The target is shikimate kinase from Desulfurobacteriaceae.

Target sequence: MKDKIVLVGFMGSGKTTVGKLLSKVLKIPFVDLDEEIVKRTNMSIPCIFEKFGEERFREIERKTLVEFLLKPKNLVISTGGGAPTYKNNMELINKNSVSVYLKTDFEKLWERISKDSNRPLVRLGKEKVRDLLKRRLSHYEKAKIIIRTDELTPEEVVKKILPEVS

Starting antibody Fv, each chain numbered sequentially: VH: QVQLQESGPGLVKPSETLSLTCTVSGGFSEDYYWSWIRQPPGKGLEWIGYISDSGVAEYNPSLRSRVTISVDTSKNQFSLKLSSVTAADTAVYYCARLGVFEKGYGPHFDIWGQGTMVTVSS VL: DIQMTQSPSSLSASVGDRVTITCQASQDINKYLNWYQQKPGKAPKLLIYDATNLKTGVPSRFSGSGSGTDFTFTISSLQPEDIATYYCQQAANKHLTFGLGTKVDIK

Backbone model:
């Protein structure tokens, strides 16, 4: 059957790990949207922001998202954490895929992301990161499927997704 | 293109409140914080604080007791209030955009206003 | 809070000289150090972010290196328009701090 399965969620929610495992179990390709943006622009995401600014990055992100949503093949797609918040992106995801929000409590997200030196927002402190999640939450919760991941392994998360997409 | 412009009185009496506004042409976004930085004549740069468009702020601890930064998203403005000023608060005041996002480069001030001189004098 | 010790406080050099400025953090700040140029009467301008990354439009004679606590800013061939004060600034935590600056003059 179709279709696209789109994973949304905040940084540290396990989208890549779950997406790769889901891809393996379903035997369909996995696409990381941020990696595709880098490939098509031949620029790192920080470089895109520095050179063109946020609005231009969000338009590139949106165009890339729509391109993969409309491909005539089954895909597991992982979005960047900000993609669902821009314009009608979450509506487009829901119209063209089975969307899955990987919902993790903020404290567990913080435990995961505060160890990652490649996450610059973490440097401004826990409360700034909490505020960003709060601003994004309503967009993520529009997903067709919401999986609370806090007490689940990635394999258990996949087991909860499979009945909803087959 | 984003541009920042400081506005406010150039002269403030001691013990009063210094009040400045920065207008952000191009608007706010979640990937940036909006900062005030000052420079006394002949001296170095001092970070005062920053704020997000949702109102989450952080302040230099040495000024925390006297400083409030606020944001008005409907006007594309953020402001500085510094209470109980003395001659030591005489400085050029800059607003600046602090770039921050989920992955990639660390925070840095990528766009600055031209600065406005504020003199504290009777 | 993280203190930044910047050296030297001032220097004079001839056009064409290699200029080196150092910045030392009171604790490990990883790569999160930025360099700014401030010409007399003007606002500061970002030159280098994350210790080594040259901002778009900045001449290639400017470079940065280092990580952890010790950082170096270099002008490979000093030009007359490079007369300015240069500041390092750490962004490793929520309380941002600047070095005291290095004033660069032409002999």
């Amino acid at each position: 059957m179709k279709d696209k399965i789109v994973l949304v969620g905040f940084m540290g929610s396990g989208k890549t790990t779950v997406g790769k495992l889901l891809s393996k179990v379903l035997k369909i390709p996995f696409v990381d949207l941020d990696e595709e943006i880098v490939k098509r622009t031949n620029m790192s995401i920080p470089c895109i922001f520095e050179k063109f600014g946020e609005e231009r990055f969000r338009e590139i992100e949106r165009k890339t998202l729509v391109e993969f949503l409309l491909k005539p093949k089954n895909l597991v797609i992982s979005t960047g954490g900000g993609a669902p918040t821009y314009k009608n992106n979450m509506e487009l995801i829901n119209k063209n895929s089975v969307s899955v929000y990987l919902k993790t409590d903020f404290e567990k997200l913080w435990e995961r992301i505060s160890k990652d030196s490649n996450r610059p927002l973490v440097r401004l402190g826990k409360e700034k990161v909490r505020d960003l999640l709060k601003r994004r939450l309503s967009h993520y919760e529009k997903a067709k499927i919401i999986i609370r991941t806090d007490e689940l392994t990635p394999e258990e998360v996949v087991k909860k997704i499979l009945p909803e997409v087959s | 293109q984003v541009q920042l412009q400081e506005s406010g009185p150039g002269l403030v009496k001691p013990s009063e409140t210094l009040s400045l506004t920065c207008t952000v042409s191009g608007g706010f976004s979640e990937d940036y914080y909006w900062s005030w930085i000052r420079q006394p004549p002949g001296k170095g740069l001092e970070w005062i604080g920053y704020i997000s468009d949702s109102g989450v702020a952080e302040y230099n601890p040495s000024l925390r007791s006297r400083v409030t930064i606020s944001v008005d998203t409907s006007k594309n403005q953020f402001s500085l209030k510094l209470s109980s000023v003395t001659a030591a608060d005489t400085a050029v005041y800059y607003c600046a955009r602090l770039g921050v996002f989920e992955k990639g480069y660390g925070p840095h001030f990528d766009i600055w206003g031209q600065g406005t001189m504020v003199t504290v004098s009777s | 809070d993280i203190q930044m010790t910047q050296s030297p406080s001032s220097l004079s050099a001839s056009v064409g000289d290699r200029v080196t400025i150092t910045c030392q953090a009171s604790q490990d700040i990883n790569k999160y150090l930025n360099w700014y140029q401030q010409k007399p009467g003007k606002a500061p301008k970002l030159l280098i972010y994350d210790a080594t990354n040259l901002k778009t439009g900045v001449p290639s004679r400017f470079s940065g290196s280092g990580s952890g606590t010790d950082f170096t800013f270099t002008i490979s061939s000093l030009q007359p328009e490079d007369i300015a004060t240069y500041y390092c600034q750490q962004a490793a935590n929520k309380h941002l701090t600047f070095g005291l600056g290095t004033k660069v003059d032409i002999k």

Every structure and effect on binding described here comes from computation, not experiment.

Heavy Val100 rests against target Leu121 and Leu124. If we change heavy valine 100 to leucine, do we lose predicted affinity?

Prediction: Yes, it falls, so the starting design remains the reference, the best design so far. Leucine keeps both contacts and adds target Pro120, so the contacts do not explain the loss.

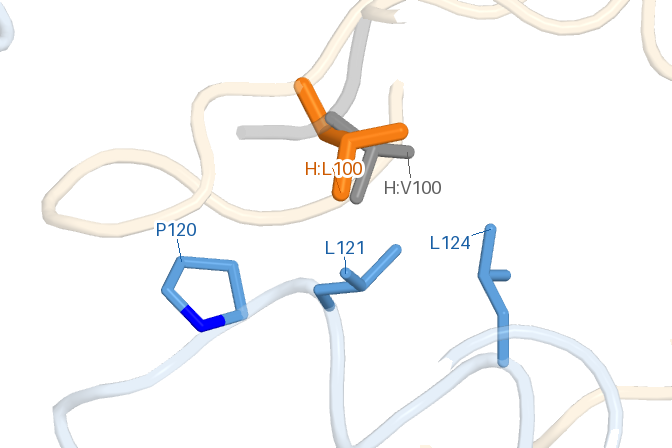
Heavy valine 100 to leucine, with the old side chain gray, the new one orange, and target Pro120, Leu121 and Leu124 blue. In every panel, a dashed line is a polar contact in that particular model; the text goes by what most predictions agree on, which may be fewer bonds.

Heavy Asp31 pairs with target Arg58 near Glu54, heavy Ser54 hydrogen-bonds to target Asp131, and light Lys94 touches target Leu124. What happens to modelled binding with heavy aspartate 31 to tyrosine, heavy serine 54 to glycine and light lysine 94 to glycine?

Prediction: It likely goes down. Tyrosine reaches target Phe49 but trades the salt bridge for a hydrogen bond, while the glycines give up the Asp131 and Leu124 contacts. Any of these losses could matter.

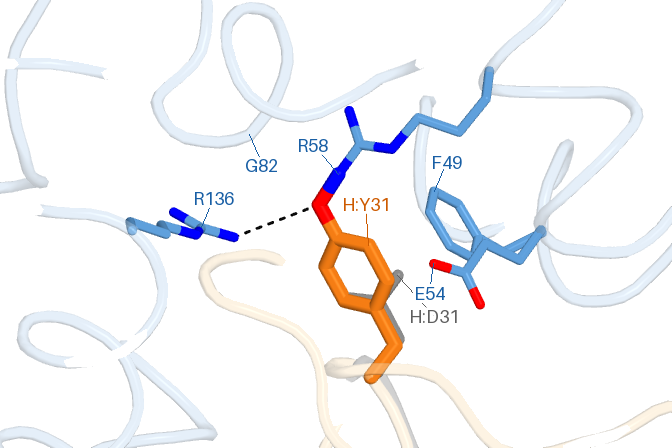
Heavy aspartate 31 to tyrosine, with target Phe49, Glu54 and Arg58.

Heavy Val56 lies against target Lys128 and Asp131. Does heavy valine 56 to tyrosine reduce predicted affinity?

Prediction: Yes, it seems to decrease sharply. No reliable binding arrangement emerges; perhaps the ring is too bulky here.

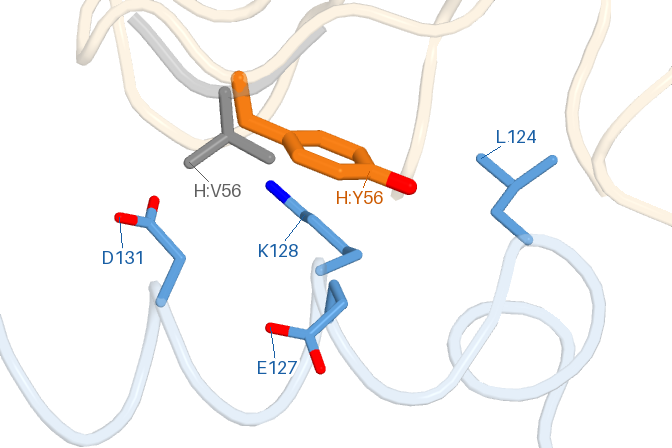
Heavy valine 56 to tyrosine, with target Lys128 and Asp131.

Heavy Tyr50 touches target Leu124 and Lys128, and heavy Phe101 meets target Phe49. Should heavy tyrosine 50 to arginine and heavy phenylalanine 101 to valine go into the affinity-maturation round?

Prediction: No; they seem to undermine computed binding severely. The complex cannot be modelled confidently, but removing two rings and placing a positive charge near Lys128 are plausible causes.

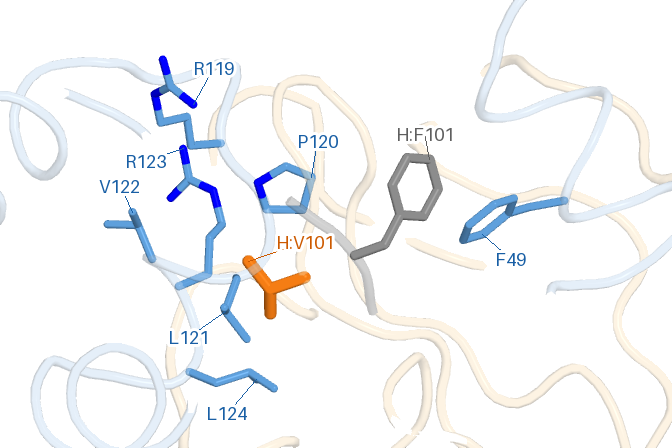
Heavy phenylalanine 101 to valine, overlaid on the reference pose, with target Phe49 and Leu121.

Heavy Tyr105 touches target Pro46. True or false: heavy tyrosine 105 to tryptophan would boost predicted affinity.

Prediction: False; it stays about level, and the reference stands. Tryptophan contacts target Phe49 and Glu50 instead, apparently an even trade.

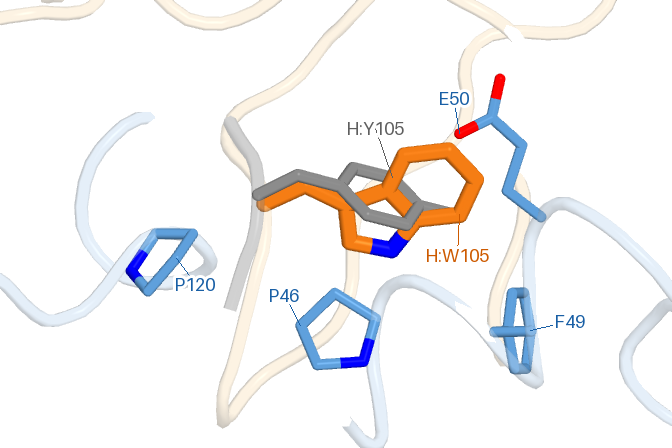
Heavy tyrosine 105 to tryptophan, with target Pro46, Phe49 and Glu50.

Heavy Pro107, in CDR-H3, touches target Leu124. If we change heavy proline 107 to isoleucine, do we lose predicted affinity?

Prediction: No, we gain it, and this candidate becomes the reference. Isoleucine spans target Pro120, Arg123 and Leu124, and its branched side chain probably covers this largely nonpolar patch more fully.

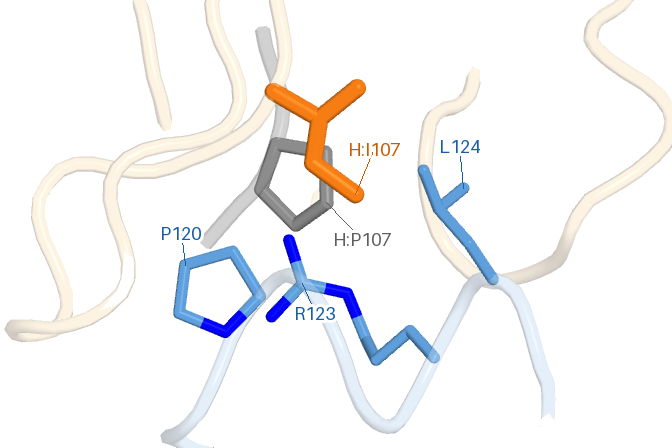
Heavy proline 107 to isoleucine, with target Pro120, Arg123 and Leu124.

Neighbouring heavy His108 has no consistent target contact. What happens to modelled binding with heavy histidine 108 to arginine?

Prediction: It likely stays put, so the reference keeps histidine. Arginine only grazes target Glu50, perhaps too lightly for the opposite charges to help.

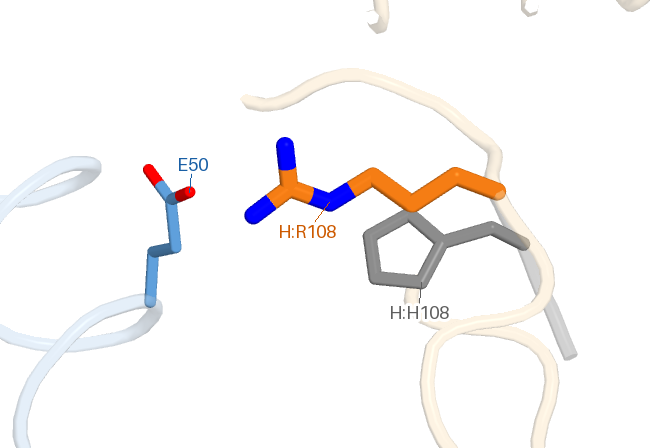
Heavy histidine 108 to arginine, with target Glu50.

Heavy Ser54 hydrogen-bonds to target Asp131, heavy Glu58 pairs with target Lys128, and light Tyr32 hydrogen-bonds to target Ser117 and Asn118. Do heavy serine 54 to glutamine, heavy glutamate 58 to aspartate and light tyrosine 32 to asparagine reduce predicted affinity?

Prediction: Yes, it seems to decrease greatly. The salt bridge survives and the new asparagine bonds to target Arg123, but the original hydrogen bonds vanish, which may explain the drop.

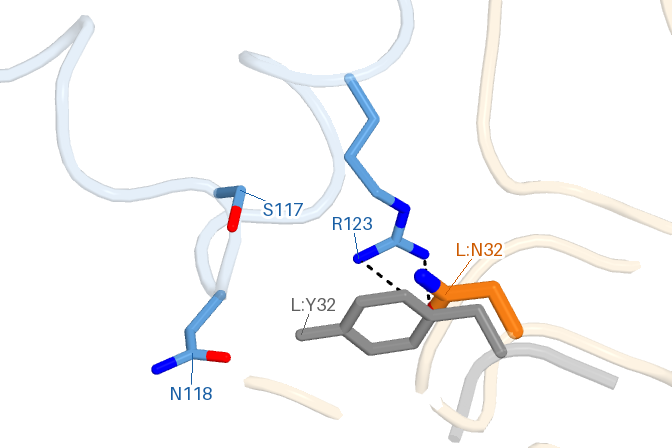
Light tyrosine 32 to asparagine, with target Ser117, Asn118 and Arg123.

Heavy Tyr32 touches target Glu54, heavy Lys103 pairs with target Asp34, and light Thr56 hydrogen-bonds to target Glu50. Should heavy tyrosine 32 to phenylalanine, heavy lysine 103 to isoleucine and light threonine 56 to tryptophan go forward?

Prediction: No; they seem to weaken computed binding. Phenylalanine preserves its contact, but the Asp34 salt bridge disappears, and Glu50 loses a hydrogen bond and its pairing with light Lys55. Nonpolar replacements probably suit these acidic partners poorly.

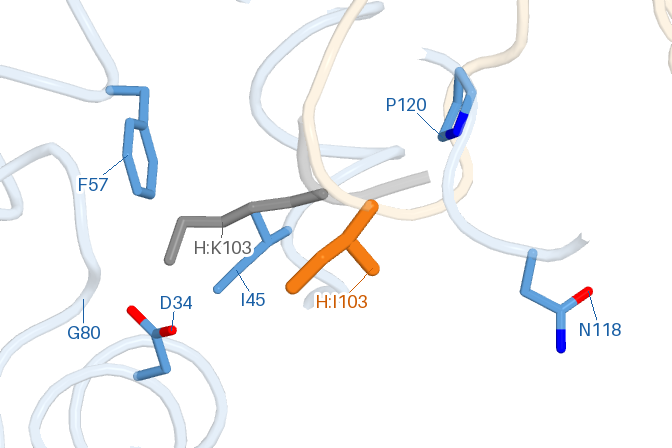
Heavy lysine 103 to isoleucine, with target Asp34, Ile45 and Phe57.

Heavy Gly104 skims target Pro46, Asn118 and Pro120, and light Ala92 brushes target Arg123. True or false: heavy glycine 104 to serine with light alanine 92 to tryptophan would boost predicted affinity.

Prediction: False; it goes down. Tryptophan settles against target Ser117 and Arg123, while light Tyr32 loses contacts with Ser117, suggesting that the new ring crowds its neighbour.

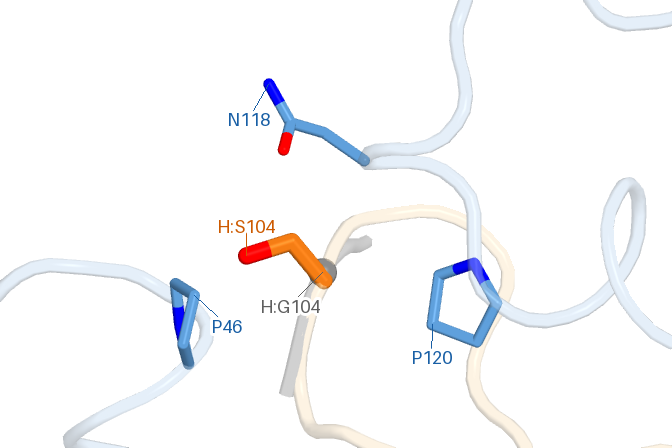
Heavy glycine 104 to serine, with target Pro46, Asn118 and Pro120.

Heavy Gly99 and His108 lack stable target contacts, while light Lys94 touches target Leu124 and shares a backbone hydrogen bond with target Arg123. If we combine heavy glycine 99 to proline, heavy histidine 108 to arginine and light lysine 94 to glutamate, do we lose predicted affinity?

Prediction: No, we gain it, and all three enter the reference. Arginine now forms a salt bridge with target Glu50, and proline grazes target Phe49. Glutamate keeps the Leu124 contact without the backbone bond. Arginine alone was neutral, so proline may shape the loop to position it, though no single substitution can be credited.

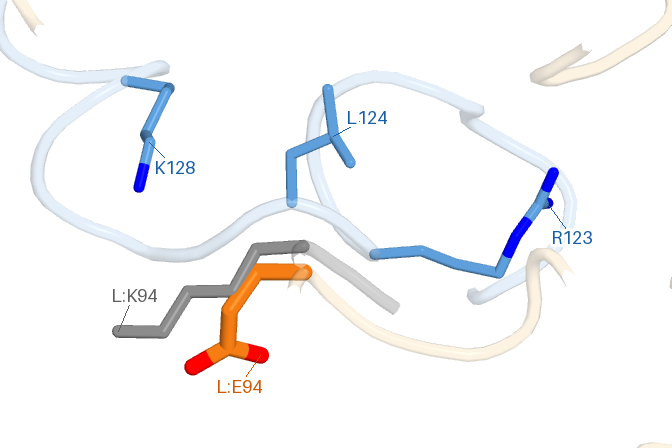
Light lysine 94 to glutamate, with target Arg123, Leu124 and Lys128.

Heavy Glu30 pairs with target Arg58 and Arg136, heavy Lys103 pairs with target Asp34, and light framework Tyr49 touches target Glu50. What happens to modelled binding with heavy glutamate 30 to aspartate, heavy lysine 103 to tyrosine and light tyrosine 49 to glycine?

Prediction: It likely goes down. The shorter acid loses both salt bridges, tyrosine offers Asp34 a hydrogen bond without a charge, and glycine scarcely reaches Glu50. Weaker charge pairing may be responsible.

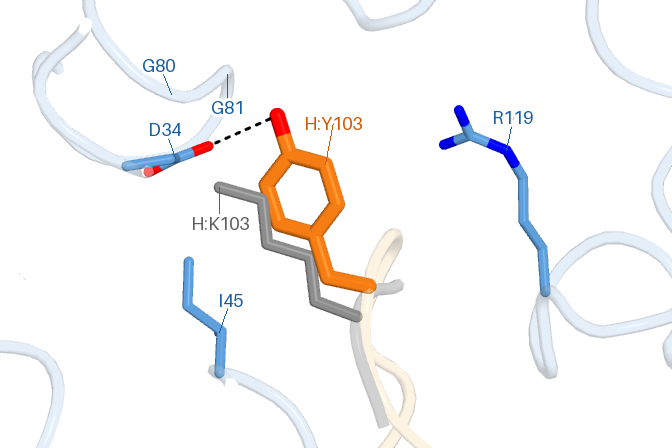
Heavy lysine 103 to tyrosine, with target Asp34 and Ile45.

In CDR-L3, light Glu94 touches target Leu124, and light Leu96 has no regular target partner. Do light glutamate 94 to methionine and light leucine 96 to phenylalanine reduce predicted affinity?

Prediction: No, it seems to increase, and both join the reference. Methionine lies along target Arg123 and Leu124, and phenylalanine just reaches Leu124. Together they plausibly extend the nonpolar cover around that leucine.

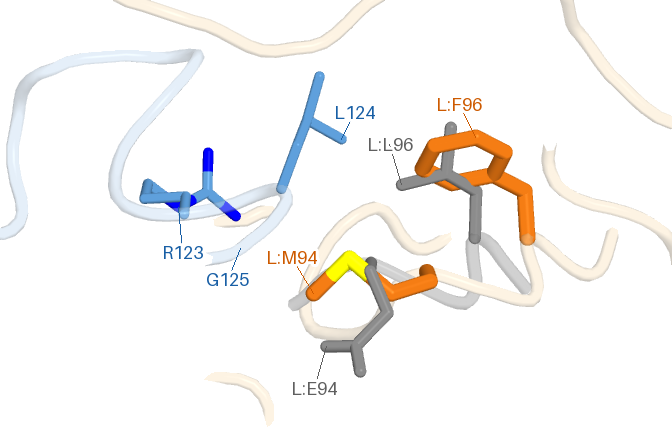
Light glutamate 94 to methionine and leucine 96 to phenylalanine, with target Arg123 and Leu124.

Heavy Glu102 touches target Met11 and pairs with target Arg136. Should heavy glutamate 102 to aspartate go into the maturation round?

Prediction: No; it seems to undermine computed binding badly. Both contacts persist, so they do not explain the drop. The shorter side chain may pull CDR-H3 out of place, since heavy Arg108 loses its salt bridge to target Glu50.

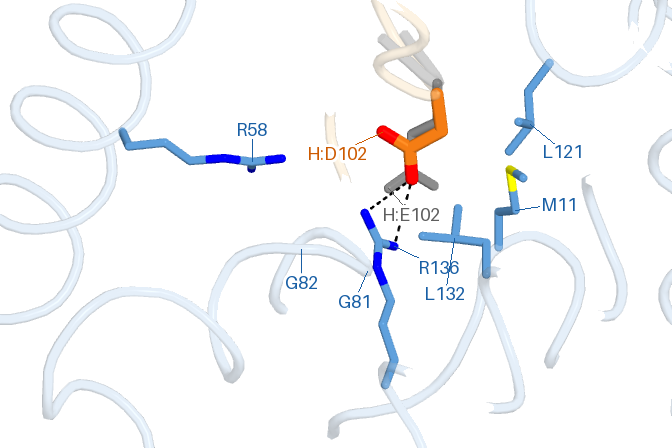
Heavy glutamate 102 to aspartate, with target Met11 and Arg136.

Heavy Tyr33 rests on target Leu121, Leu124 and Lys128, and light Tyr49 now only brushes target Glu50. True or false: heavy tyrosine 33 to phenylalanine with light tyrosine 49 to arginine would boost predicted affinity.

Prediction: False; it goes down. Phenylalanine keeps the packing and arginine adds a salt bridge to Glu50, so the contacts leave the decline unexplained.

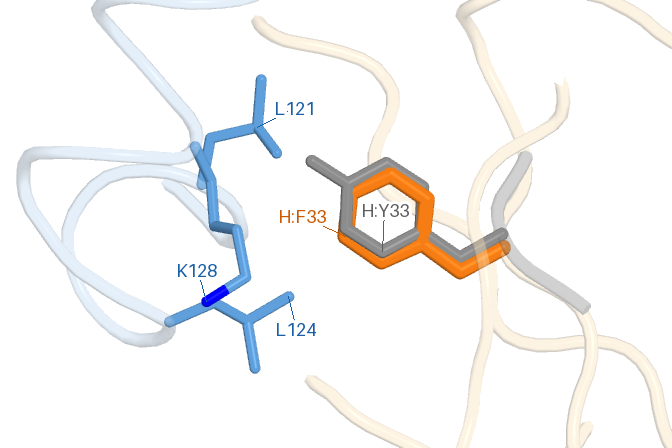
Heavy tyrosine 33 to phenylalanine, with target Leu121, Leu124 and Lys128.

Heavy Ile107 covers target Pro120, Arg123 and Leu124, and light Tyr32 also touches that arginine. If we combine heavy isoleucine 107 to arginine and light tyrosine 32 to histidine, do we lose predicted affinity?

Prediction: Yes, it falls steeply. The candidate has no dependable modelled position. A positive charge on a nonpolar patch beside target Arg123 is a possible cause, though histidine may contribute.

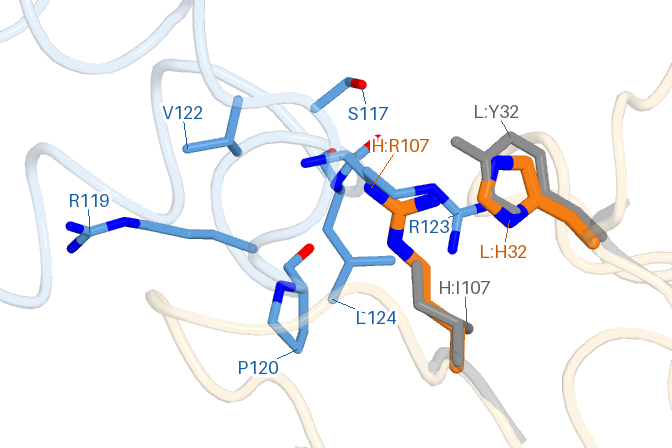
Heavy isoleucine 107 to arginine and light tyrosine 32 to histidine, overlaid on the reference pose, with target Pro120, Arg123 and Leu124.

Heavy Tyr33 contacts target Leu121, Leu124 and Lys128, while heavy Phe101 sits among target Ile45, Phe49 and Phe57. What happens to modelled binding with heavy tyrosine 33 to asparagine and heavy phenylalanine 101 to isoleucine?

Prediction: It likely goes far down. Asparagine only hydrogen-bonds to Lys128, and isoleucine retains only Phe49. The smaller side chains probably leave both hydrophobic patches underfilled.

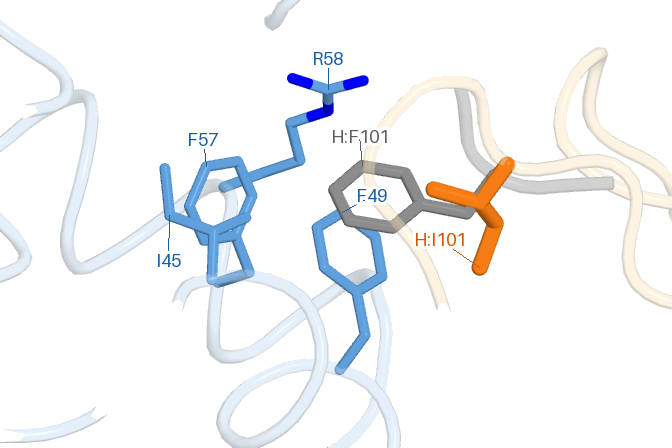
Heavy phenylalanine 101 to isoleucine, with target Ile45, Phe49 and Phe57.

The best design overall carries heavy Pro99, Ile107 and Arg108 with light Met94 and Phe96. It is predicted to bind far better than the start, through a confidently modelled interface.

Final sequence: VH: QVQLQESGPGLVKPSETLSLTCTVSGGFSEDYYWSWIRQPPGKGLEWIGYISDSGVAEYNPSLRSRVTISVDTSKNQFSLKLSSVTAADTAVYYCARLPVFEKGYGIRFDIWGQGTMVTVSS VL: DIQMTQSPSSLSASVGDRVTITCQASQDINKYLNWYQQKPGKAPKLLIYDATNLKTGVPSRFSGSGSGTDFTFTISSLQPEDIATYYCQQAANMHFTFGLGTKVDIK

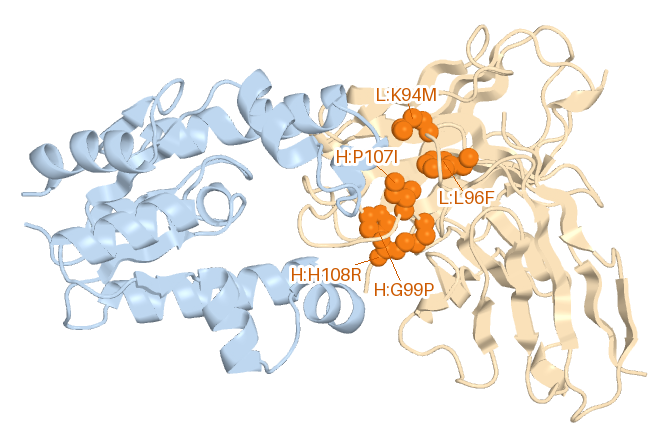
The final complex, with the target pale blue, the binder pale orange and the substituted side chains as orange spheres.

The predictions favor nonpolar cover over target Pro120, Leu121 and Leu124. Isoleucine at heavy 107 has the clearest support, while light Met94 and Phe96 help as a pair. Combined substitutions also argue for keeping heavy Tyr33 and Tyr50 there, and aromatic heavy Phe101 against target Ile45, Phe49 and Phe57.

Around these patches, the predictions favor complementary charges with enough reach: glutamates at heavy 30 and 102 for target Arg58 and Arg136, lysine at heavy 103 for target Asp34, and arginine at heavy 108, alongside heavy Pro99, for target Glu50. They disfavor enlarging heavy Val56 to tyrosine or heavy Val100 to leucine, shortening heavy Glu102, and combinations that strip away aromatic packing or hydrogen bonds. An added contact alone does not ensure better predicted binding.